The target is a LytTr DNA-binding domain-containing protein from Bacteroidota, possibly a single domain of it.

Target sequence: MTHIRLPGYESPVLINSILWMEGEANYTRIHHVDGCVSLVTKPLNYFTSFAGLVRVHRSAIVNSVYVHRLAYTKGRWGWVYLVNGKVVAVSRTYLPLLISLFPHGPIEEAM

Starting nanobody (VHH), numbered sequentially along the chain: DVQLQASGGGSVQAGGSLRLSCVASQNVSDFLMMGWYRQVPGSQRERVALITKVVAVYAGSVEGRFTISRDNAKNSIYLQMNNLKPEDSAVYYCRAVKDNVYWGQGTQVTVSS

Every structure and outcome here is computed rather than measured, with each effect judged by comparing predicted interfaces.

Round 1 makes the swap D99L in the binder's CDR3, and the variant ranks far worse than the starting design, which serves as the reference. D99 only grazes the target's T2, L14 and N16, yet with leucine there the complex has no reliable pose. So light a contact does not explain the drop, though the position may need a polar or acidic side chain.

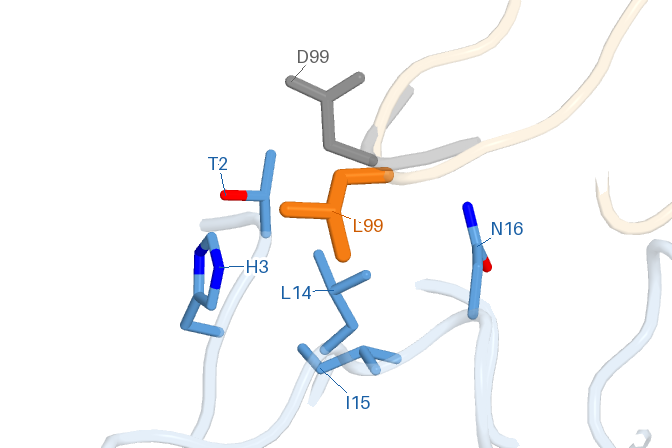
D99L, laid onto the reference pose near target T2, L14 and N16, with the old side chain in gray, the new one in orange and target residues in blue. In every panel, a dashed line is a polar contact in that particular model; some don't hold up in repeat predictions, and the text doesn't count them.

Round 2 tries V97P, also in CDR3, and gives a far poorer predicted binder. V97 rests against the target's N16, whereas the proline variant cannot be placed with confidence. Proline removes a backbone NH and restricts the chain's angles, so it may distort the loop as well as alter that contact.

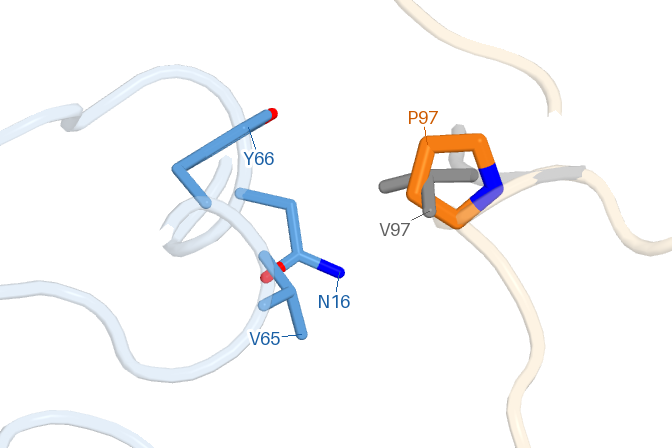
V97P, laid onto the reference pose beside target N16, V65 and Y66.

In round 3, the CDR1 swap L32S is predicted to impair binding severely. L32 also lies against the target's N16, and no dependable pose is found with serine. A small hydroxyl side chain probably cannot cover the surface that leucine does, even though the partner residue is polar.

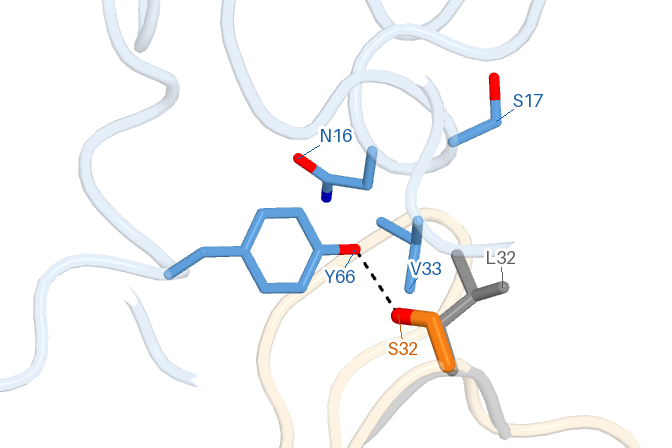
L32S, with target N16, S17, V33 and Y66.

Round 4 returns to CDR3 with V97N, and predicted affinity is much lower. Asparagine could in principle hydrogen bond with the target's N16, but valine's packing there gives way to an uncertain pose. With both proline and asparagine faring badly, the position seems to favor valine's branched, nonpolar shape and its preference for an extended backbone. The starting design remains the reference.

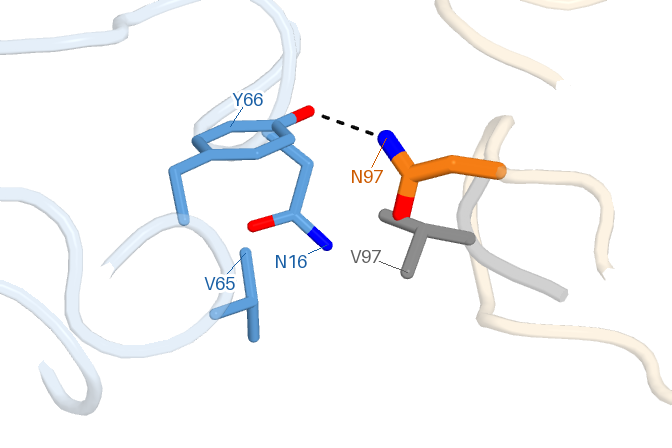
V97N, with target N16, V65 and Y66.

Round 5 combines M33F+V57Y, in CDR1 and CDR2, and the pair ranks far worse. In the reference, the binder's M33 packs against the target's Y66 and V83, while its V57 meets the target's H68. With aromatic rings at both positions, no convincing complex forms. Crowding is plausible, but this round cannot say which swap is responsible.

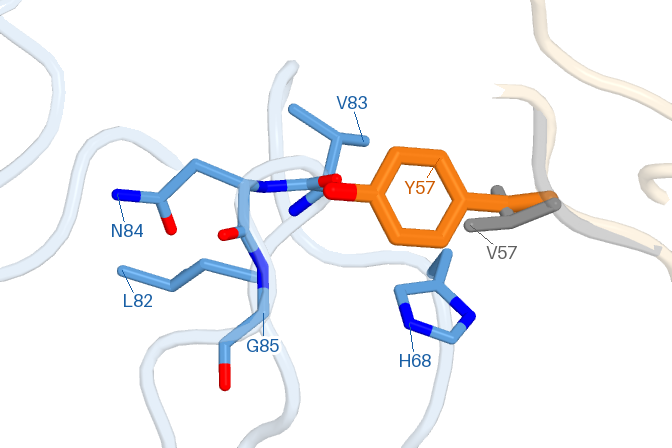
V57Y, laid onto the reference pose near target H68, V83 and N84.

Round 6 tests M33F alone, which is expected to hurt a great deal. The pose is again unreliable, so this swap is enough to account for the previous result, and the effect of V57Y stays unknown. Methionine can bend to fit against the target's Y66 and V83, where a rigid ring of similar hydrophobicity probably cannot.

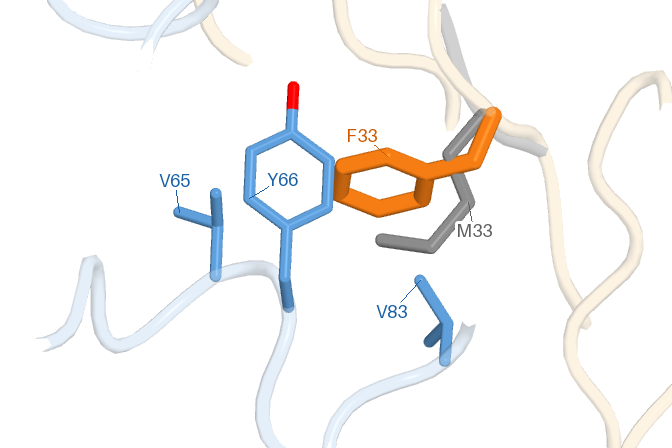
M33F, laid onto the reference pose beside target V65, Y66 and V83.

Round 7 makes the CDR2 swap L50N, and the result is a far better predicted binder. L50 only brushes the target's H68 and V83, and N50 makes no consistent target contact in this model, so direct contacts do not explain the gain. One possibility is that a compact polar side chain lets the surrounding binder surface settle more comfortably. L50N is carried forward in the new reference.

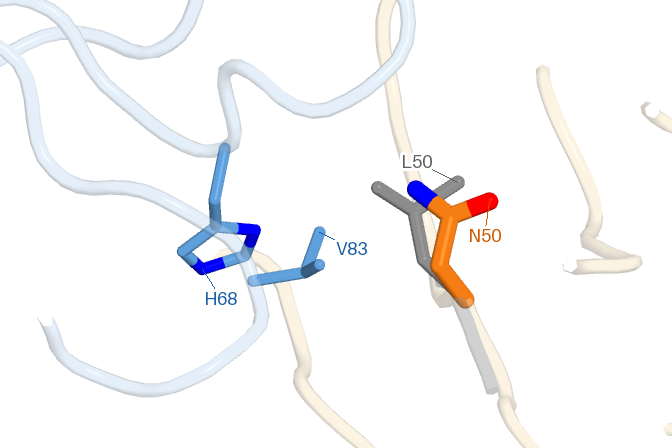
L50N, with target H68 and V83.

Round 8 pairs Y58W in CDR2 with K98R in CDR3, and the variant ranks worse. The backbone of Y58 hydrogen bonds to the target's H68, while W58 keeps only a faint contact with it. At binder position 98, the backbone bond to the target's N16 is present with either lysine or arginine. The visible loss is therefore at 58, though the swaps are not separated here. Neither is kept.

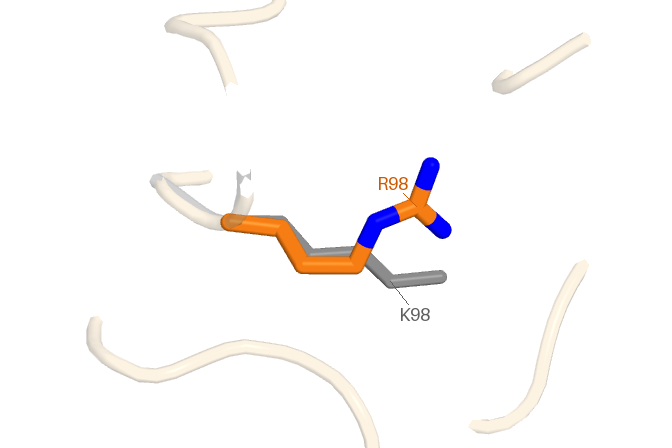
K98R, with no target residue close enough to be drawn.

In round 9, T52L+D99E, in CDR2 and CDR3, is predicted to improve binding. T52 hardly reaches the target's V83, whereas leucine packs against it, a natural match of nonpolar side chains. In the current reference, D99 lies on the target's T2 and bonds to N16 through its backbone, and glutamate preserves these contacts along with the charge. The new packing makes T52L the likelier contributor, but neither swap is tested alone. Both join L50N in the reference.

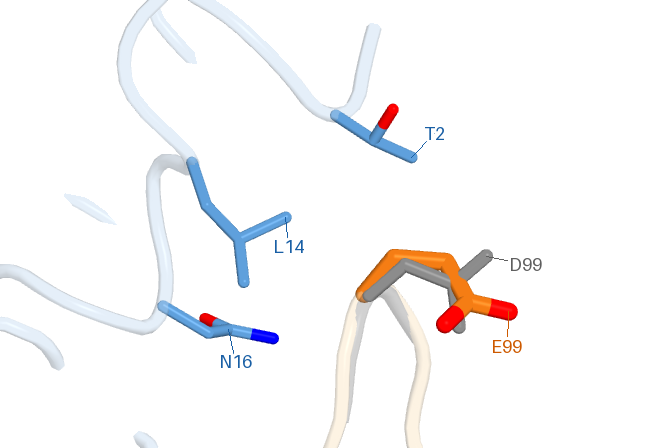
D99E, with target T2, L14 and N16.

Round 10 tries M33F+N100T, in CDR1 and CDR3, and predicted affinity is far lower. The reference has M33 against the target's Y66 and V83, and N100 just skimming the target's T2 and N16. The variant has no trustworthy pose. M33F has already had this effect by itself, so little can be concluded about N100T, except that it does not rescue the phenylalanine.

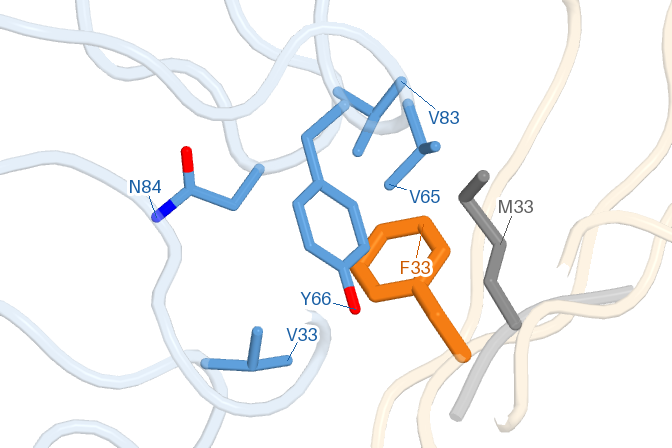
M33F, with target V33, V65, Y66, V83 and N84.

Round 11 takes Y58W on its own, and it ranks far worse. Y58 now makes only marginal contact with the target's H68. Tryptophan packs against the target's V83 and N84 instead, while the binder's neighboring V57 loses its contact with V83. The larger ring appears to shift how CDR2 sits, so a new contact can come at the expense of the overall fit. This also makes Y58W the more likely cause of the decline in round 8.

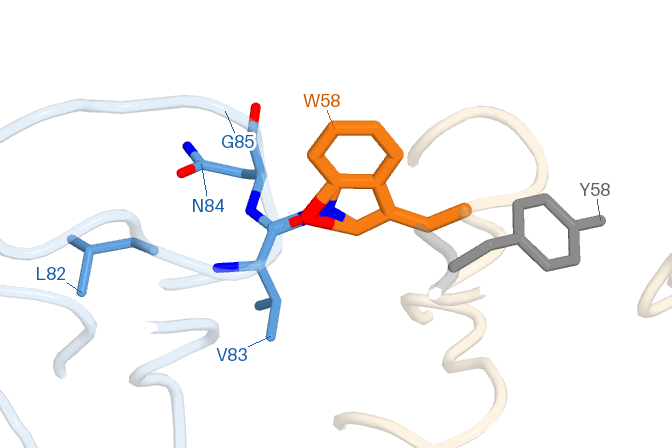
Y58W, with the old binder laid onto the new pose near target V83, N84 and G85.

Round 12 introduces L32K+Y58R, in CDR1 and CDR2, and yields a much poorer predicted binder. Where L32 rests on the target's N16, lysine lies against S17 and Y66. R58, like the tyrosine it replaces, scarcely meets the target's H68. Elsewhere, the binder's V97 gains contact with Y66 and its framework Q44 loses contact with the target's H104. Leaving N16 uncovered by position 32 would fit the result with L32S, but either new positive charge could contribute.

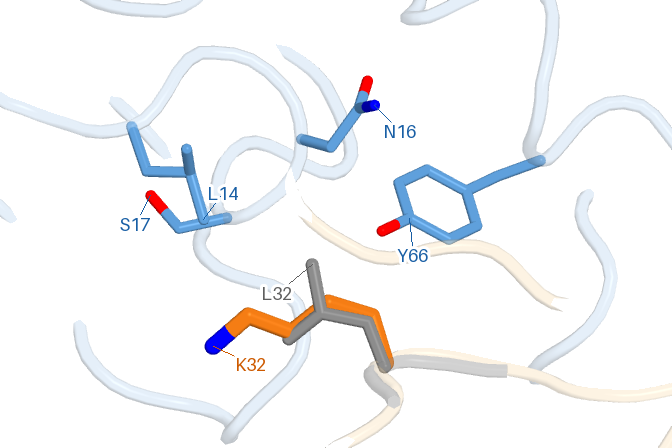
L32K, with target L14, N16, S17 and Y66.

In round 13, the CDR3 swap E99F is expected to hurt badly. E99 lies against the target's T2 and forms a backbone hydrogen bond to N16, while the phenylalanine variant has no settled pose. A backbone bond does not need any particular side chain, but it does need the loop in the right place. Aspartate and glutamate both allow that, whereas the hydrophobic leucine and phenylalanine seem not to.

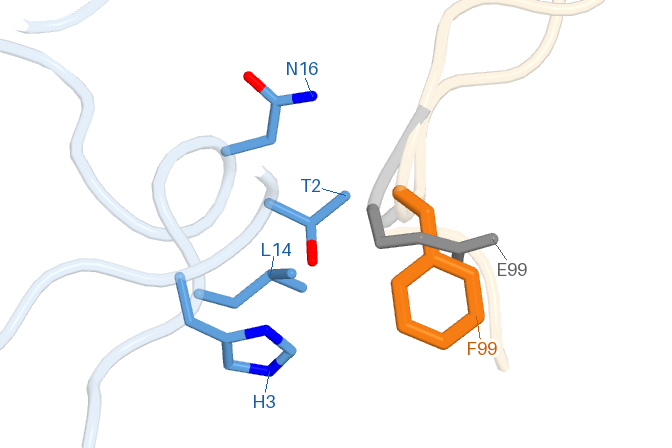
E99F, with target T2, H3, L14 and N16.

Round 14 makes the CDR3 swap V101D, and the variant ranks better. V101 is only just in reach of the target's V65, and aspartate packs against it. An acid is no obvious partner for valine, so the benefit may come from a small adjustment of the whole pose. The binder's N50 now packs against the target's V83. Its Q44 gains contact with the target's P103 and trades packing on H104 for a hydrogen bond to that residue's backbone. In exchange, the binder's R47 loses its bond to the backbone of target H68, and V57 no longer rests on H68. V101D is added to the reference.

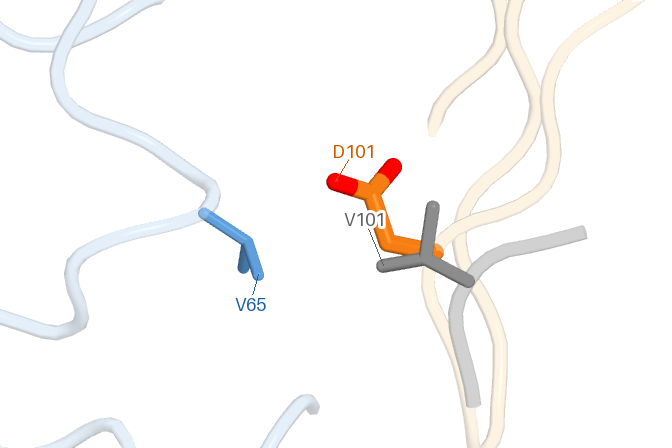
V101D, with target V65.

Round 15 combines R95G+E99R in CDR3, which is predicted to impair binding sharply. In the reference, R95 hydrogen bonds to the backbone of the target's V65, and E99 lies on the target's T2 and L14 while its backbone bonds to N16. The variant cannot be placed reliably. Glycine removes the bonding side chain and may loosen the loop's base, while arginine reverses the charge at 99. Either could be enough.

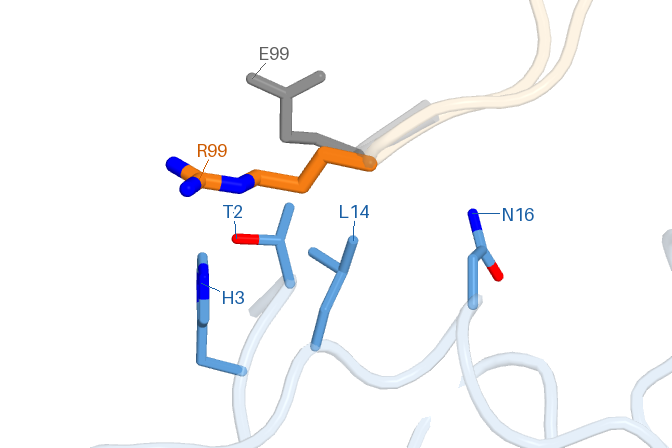
E99R, laid onto the reference pose near target T2, H3, L14 and N16.

With the CDR2 swap L52K in round 16, predicted affinity is lower. L52 now spans the target's V33, V83 and N84. Lysine still touches V33 and adds a hydrogen bond to its backbone, but it lets go of V83 and N84, and the binder's K53 loses contact with the target's D34. The added bond apparently does not repay the lost packing, which supports a nonpolar side chain here. Leucine stays.

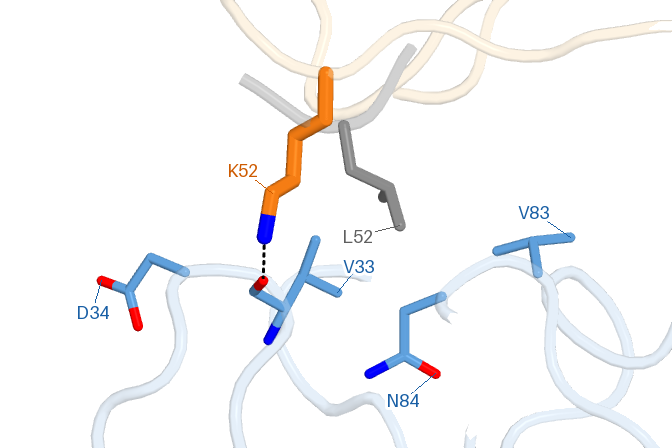
L52K, with target V33, D34, V83 and N84.

Round 17 tries N50M in CDR2, and it ranks far worse. In the current reference, N50 both packs against the target's V83 and hydrogen bonds to its backbone. Methionine cannot donate that bond and makes no lasting target contact, and the binder's R47 also loses a hydrogen bond to the target's H68. Since asparagine outranks both leucine and methionine, this spot seems to suit a short polar group better than a hydrophobic one.

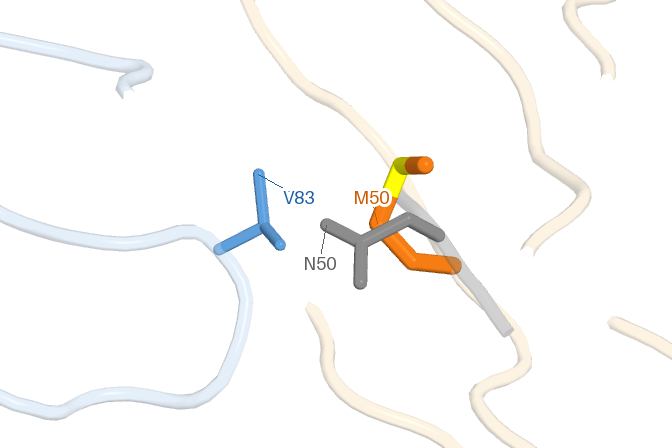
N50M, with target V83.

Round 18 makes the CDR1 swap S29Y, and predicted binding is essentially unchanged. Neither serine nor tyrosine keeps up any contact with the target, so the position probably lies outside the interface, with room for a ring. The swap is not carried forward.

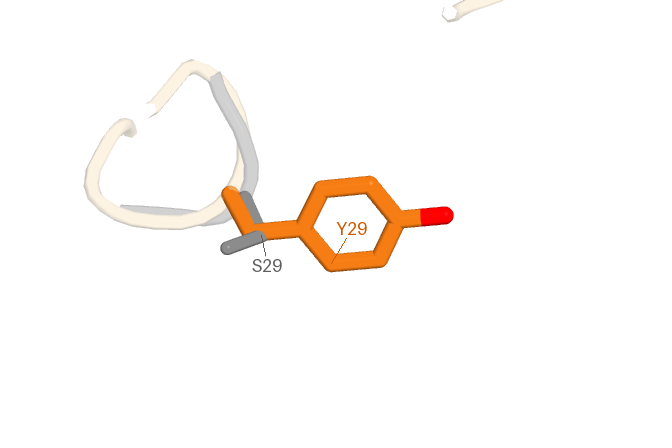
S29Y, with no target residue close enough to be drawn.

The best design overall is the reference from round 14, carrying L50N+T52L+D99E+V101D. It ranks far better than the start, and its interface is predicted with confidence.

Final sequence: DVQLQASGGGSVQAGGSLRLSCVASQNVSDFLMMGWYRQVPGSQRERVANILKVVAVYAGSVEGRFTISRDNAKNSIYLQMNNLKPEDSAVYYCRAVKENDYWGQGTQVTVSS

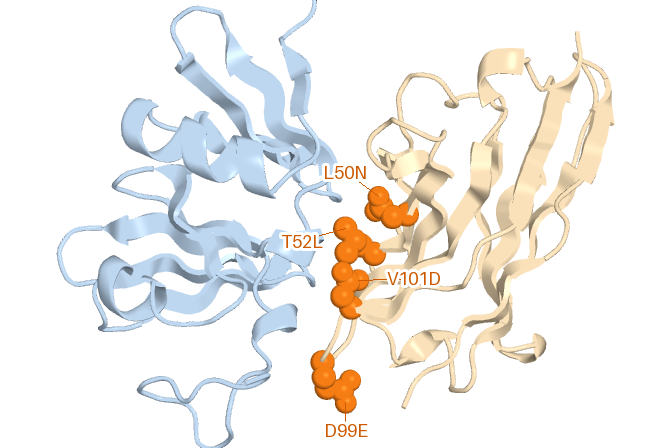
The whole final complex, with the target in pale blue, the binder in pale orange and the side chains that differ from the start as orange spheres.

Around the target's N16 and Y66, the predictions favor closely fitting nonpolar side chains: leucine at binder position 32, flexible methionine at 33 and valine at 97. They also favor a CDR3 that presents the backbone of 98 and 99 to N16, with an acidic residue at 99 beside the target's T2 and L14. At the target's V65, the preferred arrangement has the binder's R95 bonding to the backbone and D101 lying alongside.

Around the target's V83, the models favor a short hydrogen-bond donor, asparagine, at binder position 50, and leucine at 52 to cover the target's V33, V83 and N84. Further contacts run from the binder's K53 to D34, V57 to N84, R47 to H68, and Q44 to P103 and H104, although no swap tests these individually.

The predictions argue against phenylalanine at binder position 33, serine at 32, proline or asparagine at 97, hydrophobic side chains at 50 or 99, lysine at 52 and tryptophan at 58. Positive charges at 32, 58 and 99 and glycine at 95 are suspect too, but appear only in paired swaps. Overall, the modelled interface favors modest side chains that preserve its packing and backbone hydrogen bonds over added aromatic bulk.